How does a small protein get a grip on a surface where oily side chains lie right beside charged ones? That is the problem posed by our site on an SRPBCC family protein from the Acinetobacter calcoaceticus/baumannii complex. Phenylalanines and aliphatic residues form an uneven hydrophobic patch, with arginine, serine and lysines around it. The structures and effects we will discuss all come from computation, and none has been measured in an experiment.

Here is the target: MVTIEHAFLIPAEIDKVFKYLANPGNDASWQLSCKHSELLDTTPRVGSKYELNLSFASRELAFKGEITHLVPNELYAFQVLEGPFYYKGTYRFKQHPEGTWIEWLFEAEPGGFFGVFPNALLKKMVLAQFKKDLANLQALAQKGGTYEAVSTQTQEIEEPSVEVKNHCRR

And here is the starting design, a minibinder of 73 residues: QLTVKEMLQIVIRFFRQNGFPFDIPPDYPDEELYFILEMAMAAAEQLAEETEDEDDAAKAKRLIRRLRRLLRQ

Here is the predicted structure of the unmutated complex.
Amino acid sequence: MVTIEHAFLIPAEIDKVFKYLANPGNDASWQLSCKHSELLDTTPRVGSKYELNLSFASRELAFKGEITHLVPNELYAFQVLEGPFYYKGTYRFKQHPEGTWIEWLFEAEPGGFFGVFPNALLKKMVLAQFKKDLANLQALAQKGGTYEAVSTQTQEIEEPSVEVKNHCRR
Amino acid sequence: QLTVKEMLQIVIRFFRQNGFPFDIPPDYPDEELYFILEMAMAAAEQLAEETEDEDDAAKAKRLIRRLRRLLRQ
């Protein structure tokens, strides 16, 4: 079991941050390693299934997961149901004078090829990638138009060869 | 010149010296070794970006440059 924690500020209103972040369908629009993300439901709810394609070096790995907790402006959690390894994640949201304070918890059972690497190295790799994804999320929040930019960008990524935002962590 | 297994040993030695010891299991599939090498190289690049010691960063960057040249044959 590998456990990673990170807390950070998003400079945007908690309602907007929660609505955007607590939807796995948006992951490909802010996570650089996520090449494809799709919510298999009309709206996010507990039990909603989702699909993600995550890029690891030269490989794209497919995951299917579910939302396990969804408490407005407080808690968003998810877990893998199918994929090369098991993981789960939790975002806790808190009001902050400058925006939204988030406490992120990520837990994984490294299997397959990830099991070759020591847990300490996997922690550094995962956290470093997550911090790069956070820079994208924070940049989107600074513009104040997070939802519209994401939707347009996701729809325009129909072309097959090169995807601009290919990072997806769940 | 060098095989994927030999390149992996170079990277494993680098990580051992930097406090991240690991080894490839003896029965690990040969067809997966190139991917493991790519992942290990990416991890080394990331370590170089995060280290505050300029000598360690330079060693990591030289290692990665050498491995990339070798992979191009």

The binder meets the target mostly through its second helix, joined by the preceding loop and a little of the first helix. Each step is made on the current lead, meaning the best design so far, and is judged against it.

We begin with Y28L and E32R. In the binder's loop, Y28 rests on target V116, while E32 on the second helix forms a salt bridge with target R59. Predicted binding is far weaker, and the starting design remains the current lead. L28 finds no lasting partner, and R32 turns to target F113 and the backbone of target G112. Binder E38 also loses its hydrogen bond to target S58. Putting a positive charge near an arginine is a plausible cost, though the lost tyrosine contact may matter too.

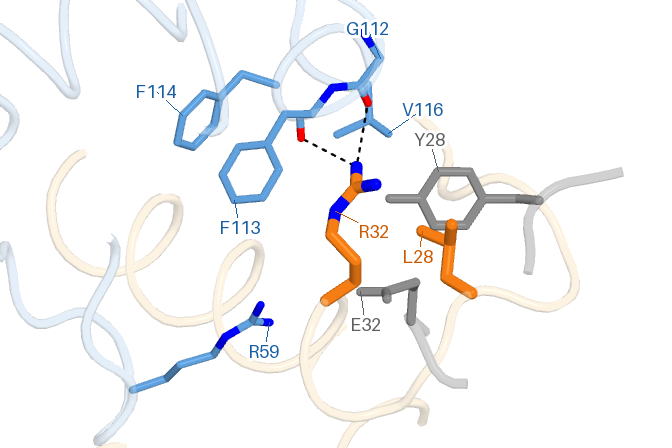
E32R and Y28L near target R59, G112, F113 and V116, with old side chains in gray, new ones in orange and target residues in blue. Only one of the repeated predictions is pictured each time, with dashes for its possible hydrogen bonds; the text counts only contacts that most of the models share.

Next comes E38M alone. This glutamate on the second helix lies against target A57 and hydrogen-bonds to target S58. Predicted binding is essentially unchanged, and the substitution is not kept. Methionine only grazes A57 and gives up the hydrogen bond, which suggests that the bond is worth little here, perhaps because water competes for it.

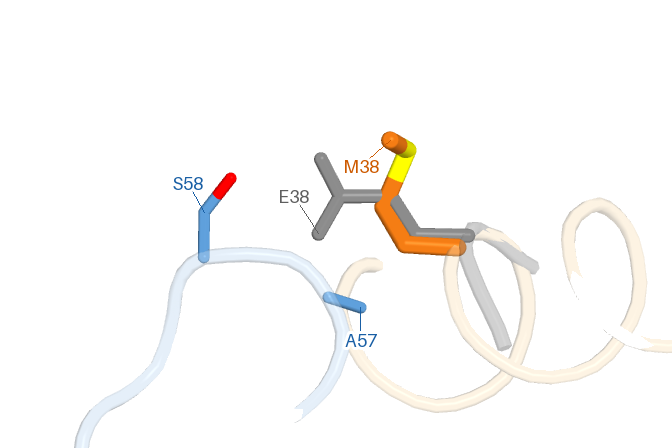
E38M beside target A57 and S58.

Now we pair Y28P with F35D. Y28 touches target V116, and F35, on the second helix, sits among target F56, A57, R59 and F113. The result is much weaker predicted binding, so both are dropped. The binder can no longer be placed reliably, leaving no new contacts to read. Burying a carboxylate among aromatic rings would probably be costly, and proline could also reshape the loop.

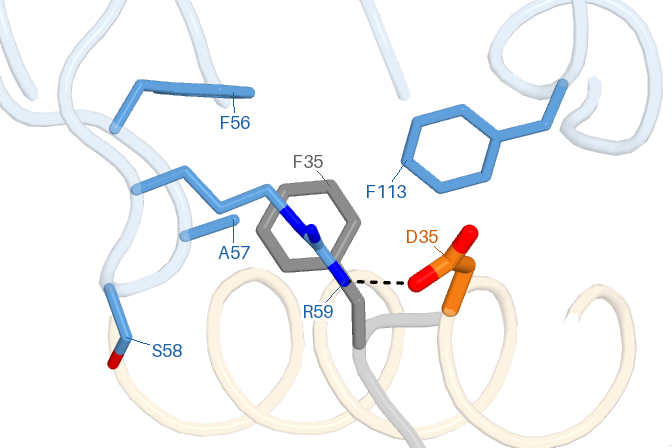
F35D with target F56, A57, R59 and F113.

The following step combines F20L and E32T. From the loop, F20 reaches target A120, L121 and K124, and E32 pairs with target R59. Predicted binding comes out far weaker, and the current lead stands. No dependable model of the complex emerges. Leucine offers less surface than a phenyl ring and threonine cannot form a salt bridge, so either loss could contribute.

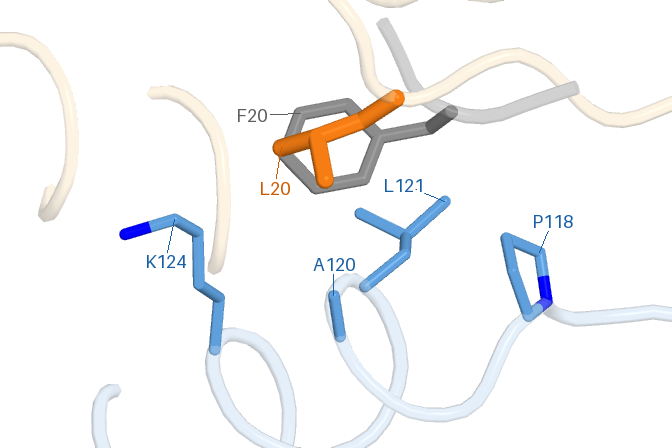
F20L with target P118, A120, L121 and K124.

Consider F22P with F35P. The loop's F22 lies across target V116, F117 and P118, while F35 occupies the area around target F56 and F113. This pair is predicted to bind far more weakly and is set aside. The binder's position is again uncertain. Both aromatic rings are gone, and proline at 35 removes a backbone hydrogen bond donor within a helix, so the fold may suffer along with the interface.

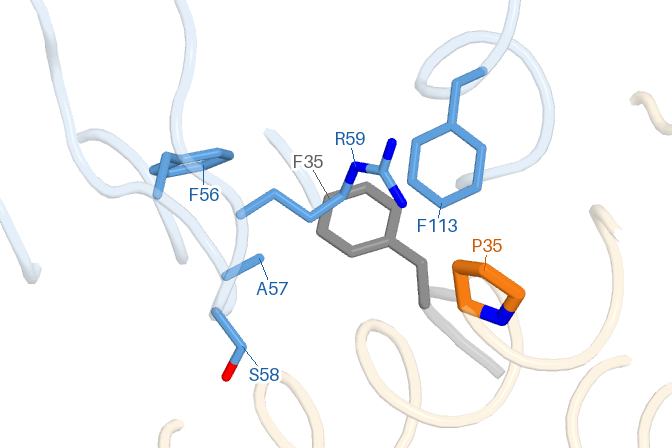
F35P alongside target F56, A57, R59 and F113.

We turn to M39I and A42V, both on the second helix. M39 reaches target F56, A57, F114, F117 and M125, whereas A42 has no consistent partner. Predicted binding is stronger, and this design becomes the current lead. I39 trades A57 for target F113 while keeping the rest, and V42 meets target F56, although binder F35 lets go of A57. Stiffer, branched side chains may fit these rings more snugly than a flexible methionine and a small alanine do. We cannot divide the credit between them.

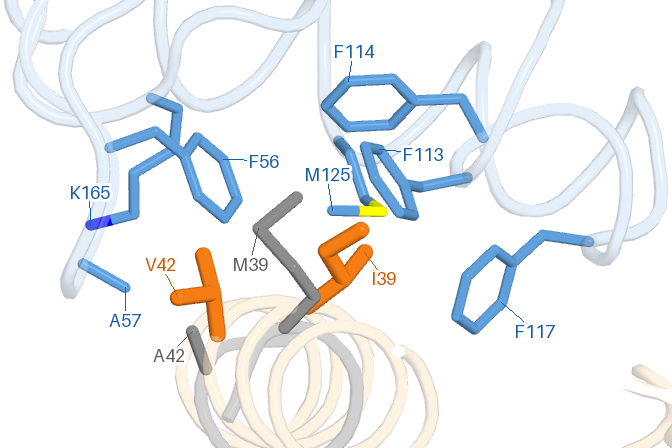
M39I and A42V among target F56, F113, F114, F117 and M125.

Then we have D30P, near the start of the second helix, where the aspartate makes no sustained contact with the target. This gives stronger predicted binding, so P30 joins the current lead. The proline has no regular partner either, but contacts appear elsewhere: binder I24 meets target V116, binder V42 reaches target M125, and binder E38 hydrogen-bonds to the backbone of target S58. Proline often suits the first turn of a helix, and it may help indirectly by steadying the junction with the loop.

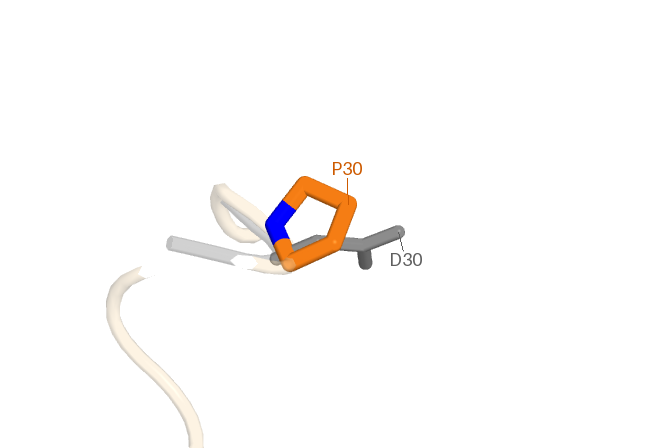
D30P, with no target residue near enough to be drawn.

What about I36V? On the second helix, I36 touches target F113, V116 and F117. Predicted binding stays about level, and the current lead keeps isoleucine. Valine, one carbon smaller, holds V116 and F117 but no longer reaches F113. That particular contact seems dispensable, possibly because other binder residues also cover the ring.

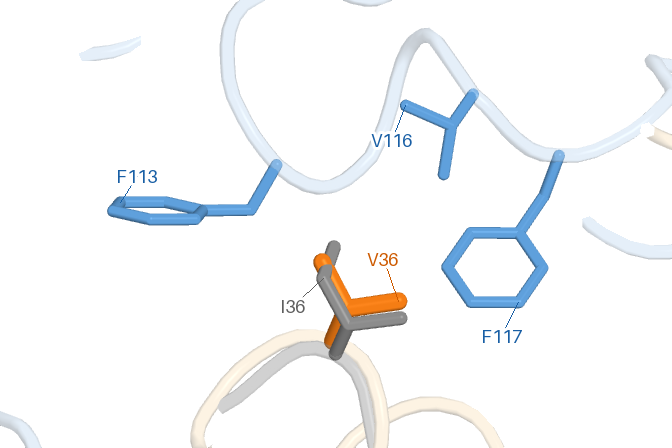
I36V next to target F113, V116 and F117.

Our next substitutions are V42L and E50M. V42 lies against target F56 and M125, and E50, farther along the same helix, forms a salt bridge with target K124. Together they make predicted binding weaker, and neither is retained. L42 keeps F56 but loses M125, while M50 touches K124 without pairing with its charge. The cost may come from leucine's different shape, the missing salt bridge, or both.

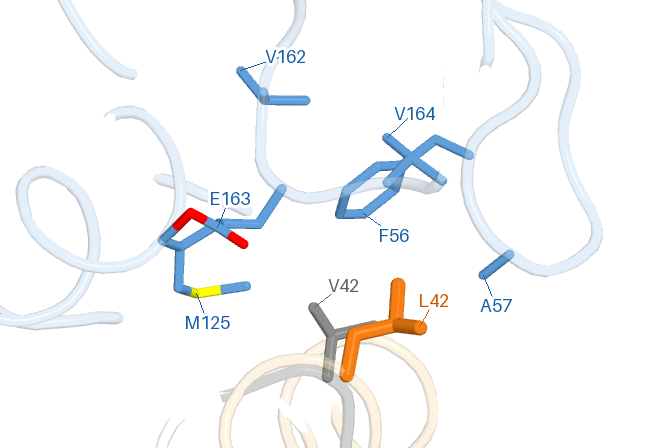
V42L near target F56, A57 and M125.

Now take F15Y with I39V. F15, on the first helix, rests on target L121, and I39 contacts target F56, F113, F114, F117 and M125. Here predicted binding is far weaker, so we stay with the current lead. Y15 still touches L121, but V39 loses F113 and F114, and binder V42 slips away from M125. Valine probably underfills this aromatic hollow, though tyrosine's added hydroxyl could carry its own penalty in oily surroundings.

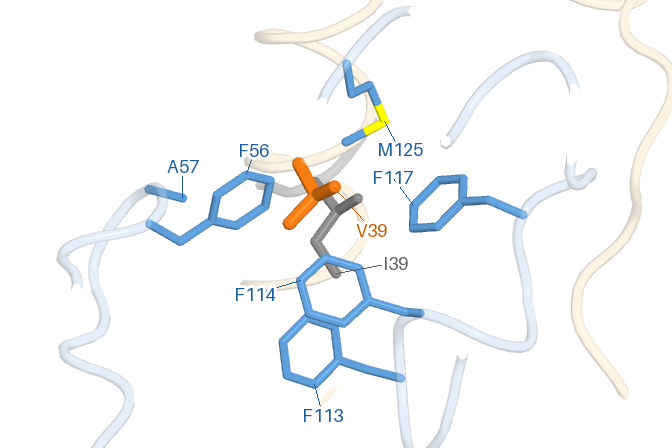
I39V among target F56, F113, F114, F117 and M125.

Another step joins D23V to I36M. The loop's D23 just brushes target V116, while I36 meets target F113, V116 and F117. Weaker predicted binding follows, and the pair is discarded. V23 still only skims V116, and M36 loses F113. Since valine at 36 lost that same contact without evident cost, this alone is a poor explanation. A wider shift may be involved, because binder P25 replaces I24 against target V116 and binder E38 loses its bond to the backbone of target S58.

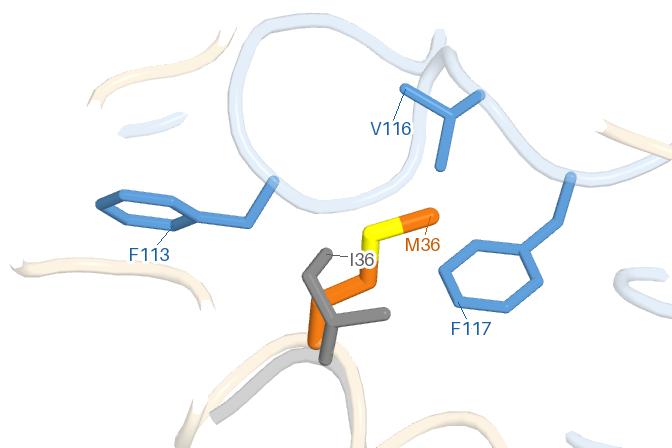
I36M beside target F113, V116 and F117.

We move to Q46M and K59N. Q46, on the second helix, touches target A128, and the binder's K59, on the third helix, has no persistent contact with the target. The design is predicted to bind more strongly, and both substitutions enter the current lead. M46 keeps A128 and extends to target K124 and M125, while N59 remains out of contact. Methionine plausibly suits the neighboring methionine and the hydrocarbon stem of the lysine, but an indirect contribution from N59 cannot be excluded.

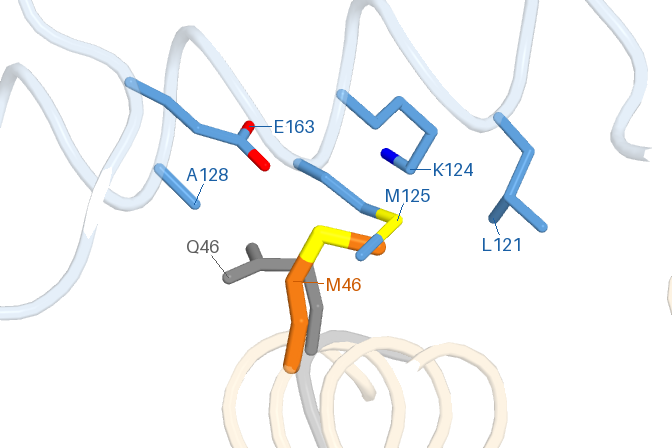
Q46M with target L121, K124, M125 and A128.

Next are E32D and E50I. E32 pairs with target R59 and, in the current lead, also leans on target F113, while E50 pairs with target K124. There is little change in predicted binding, and the glutamates stay. D32 retains only the F113 contact, and I50 has no regular partner. Both salt bridges have gone with no clear penalty, so they appear to add little here. That cautions us against blaming earlier losses simply on a broken ion pair.

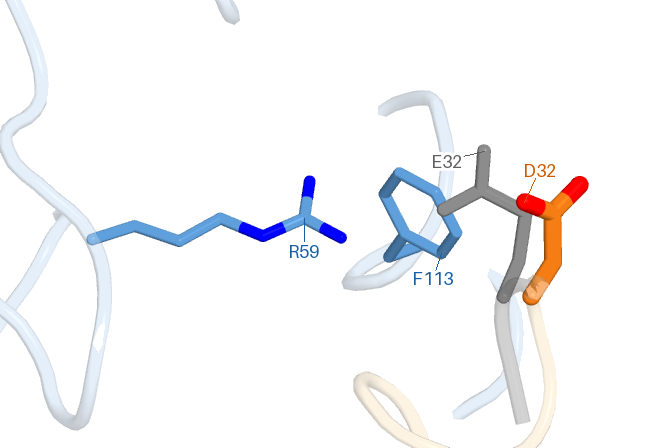
E32D near target R59 and F113.

Now look at I39L with E49L. In the current lead, I39 sits against target F56, F113, F114 and F117, and E49, on the same helix, forms a salt bridge with target K132. Predicted binding turns out weaker, and neither goes forward. L39 keeps only F114 and F117, L49 disengages, and binder E38, A40 and V42 lose some of their packing. Leucine and isoleucine are isomers, so the position of the branch may matter, although the lost salt bridge clouds the comparison.

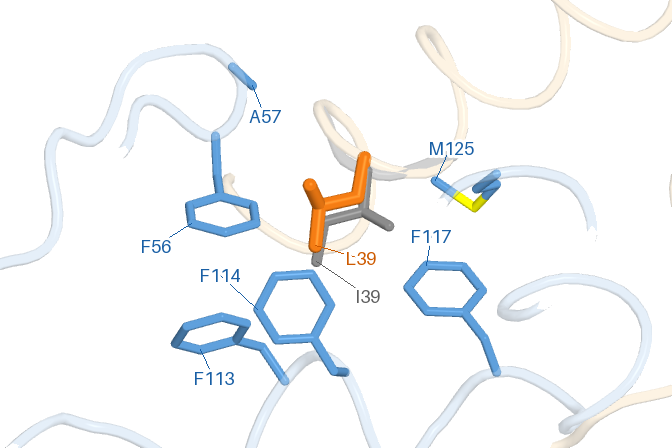
I39L among target F56, F113, F114 and F117.

A40M is a single substitution on the second helix, where alanine's methyl group meets target F117. It leaves predicted binding weaker, so alanine stays. M40 still touches F117, but binder F22 and I36 lose target V116, and binder I39 loses target F113. The likely reading is that space is tight, and a longer side chain props its neighbors away from the surface.

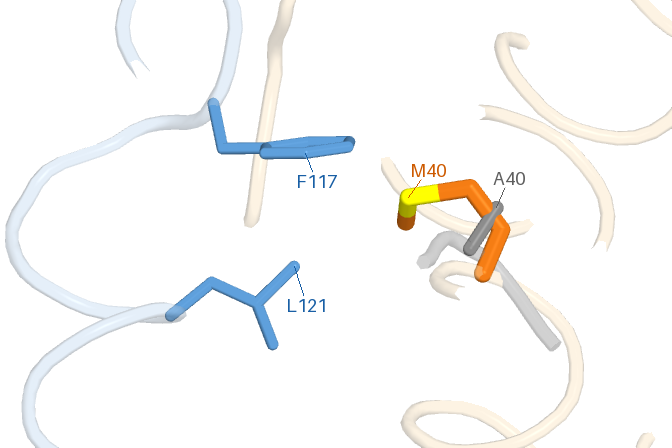
A40M beside target F117 and L121.

Then come F15P and I36Y. F15 contacts target L121, and I36 nestles against target F113, V116 and F117. Predicted binding is much weaker, and the current lead is unchanged. The complex cannot be modelled with confidence, so contacts offer no explanation. Proline may disturb the first helix, and tyrosine may be too bulky for a spot that accepts isoleucine or valine.

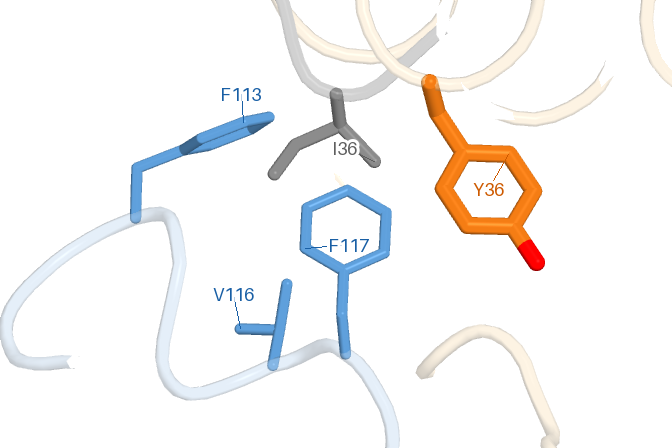
I36Y with target F113, V116 and F117.

Take F22I together with A43S. F22 covers target V116, F117 and P118, and A43, on the second helix, lies against target L121 and M125. The outcome is weaker predicted binding, and neither is adopted. I22 loses P118, although binder F20 picks it up and binder D23 gains a backbone-to-backbone hydrogen bond with target V116. S43 keeps alanine's partners. Losing the broad ring may hurt, as may placing a hydroxyl against nonpolar side chains.

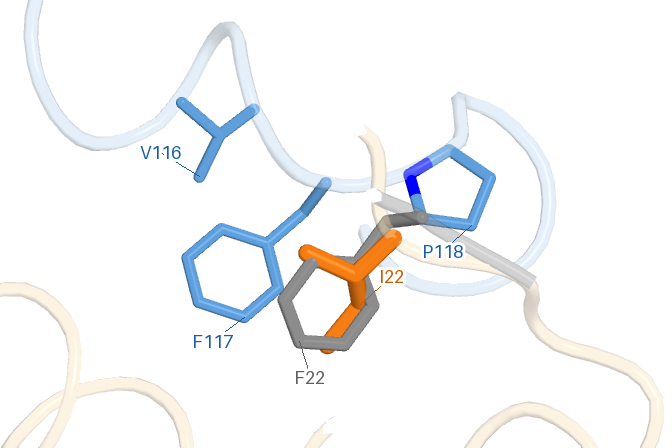
F22I alongside target V116, F117 and P118.

The best design overall therefore carries D30P, M39I, A42V, Q46M and K59N. Its predicted binding is far stronger than that of the starting design, and its interface is modelled with confidence.

Here is its sequence: QLTVKEMLQIVIRFFRQNGFPFDIPPDYPPEELYFILEIAMVAAEMLAEETEDEDDAANAKRLIRRLRRLLRQ

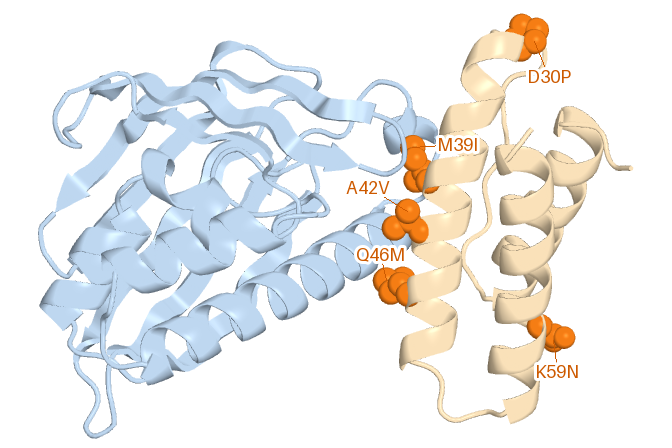
The whole final complex, with the target in pale blue, the binder in pale orange and side chains that differ from the start as orange spheres.

So what does this target want from a binder? The predictions favor a closely fitted hydrophobic helix face over target F56, F113, F114, F117 and M125. On the binder, that means an aromatic ring at 35, isoleucine or valine at 36, isoleucine at 39 and valine at 42. Small alanines at 40 and 43 appear to let the helix sit close, and methionine at 46 extends the contact toward target K124 and A128. Binder F15, F20 and F22 cover the adjoining surface from target V116 to K124, while proline at 30 seems to help from outside the interface. Many of these preferences rest on paired substitutions, so they remain inferences.

The polar rim looks more forgiving, since the hydrogen bond from binder position 38 and the salt bridges from 32 and 50 can be given up with little predicted effect. The predictions disfavor extra bulk at binder position 40. They also disfavor designs that enlarge 36 or 42, put valine or leucine at 39, replace the interface aromatics, bring positive charge toward target R59, or introduce proline or polar groups into the hydrophobic face.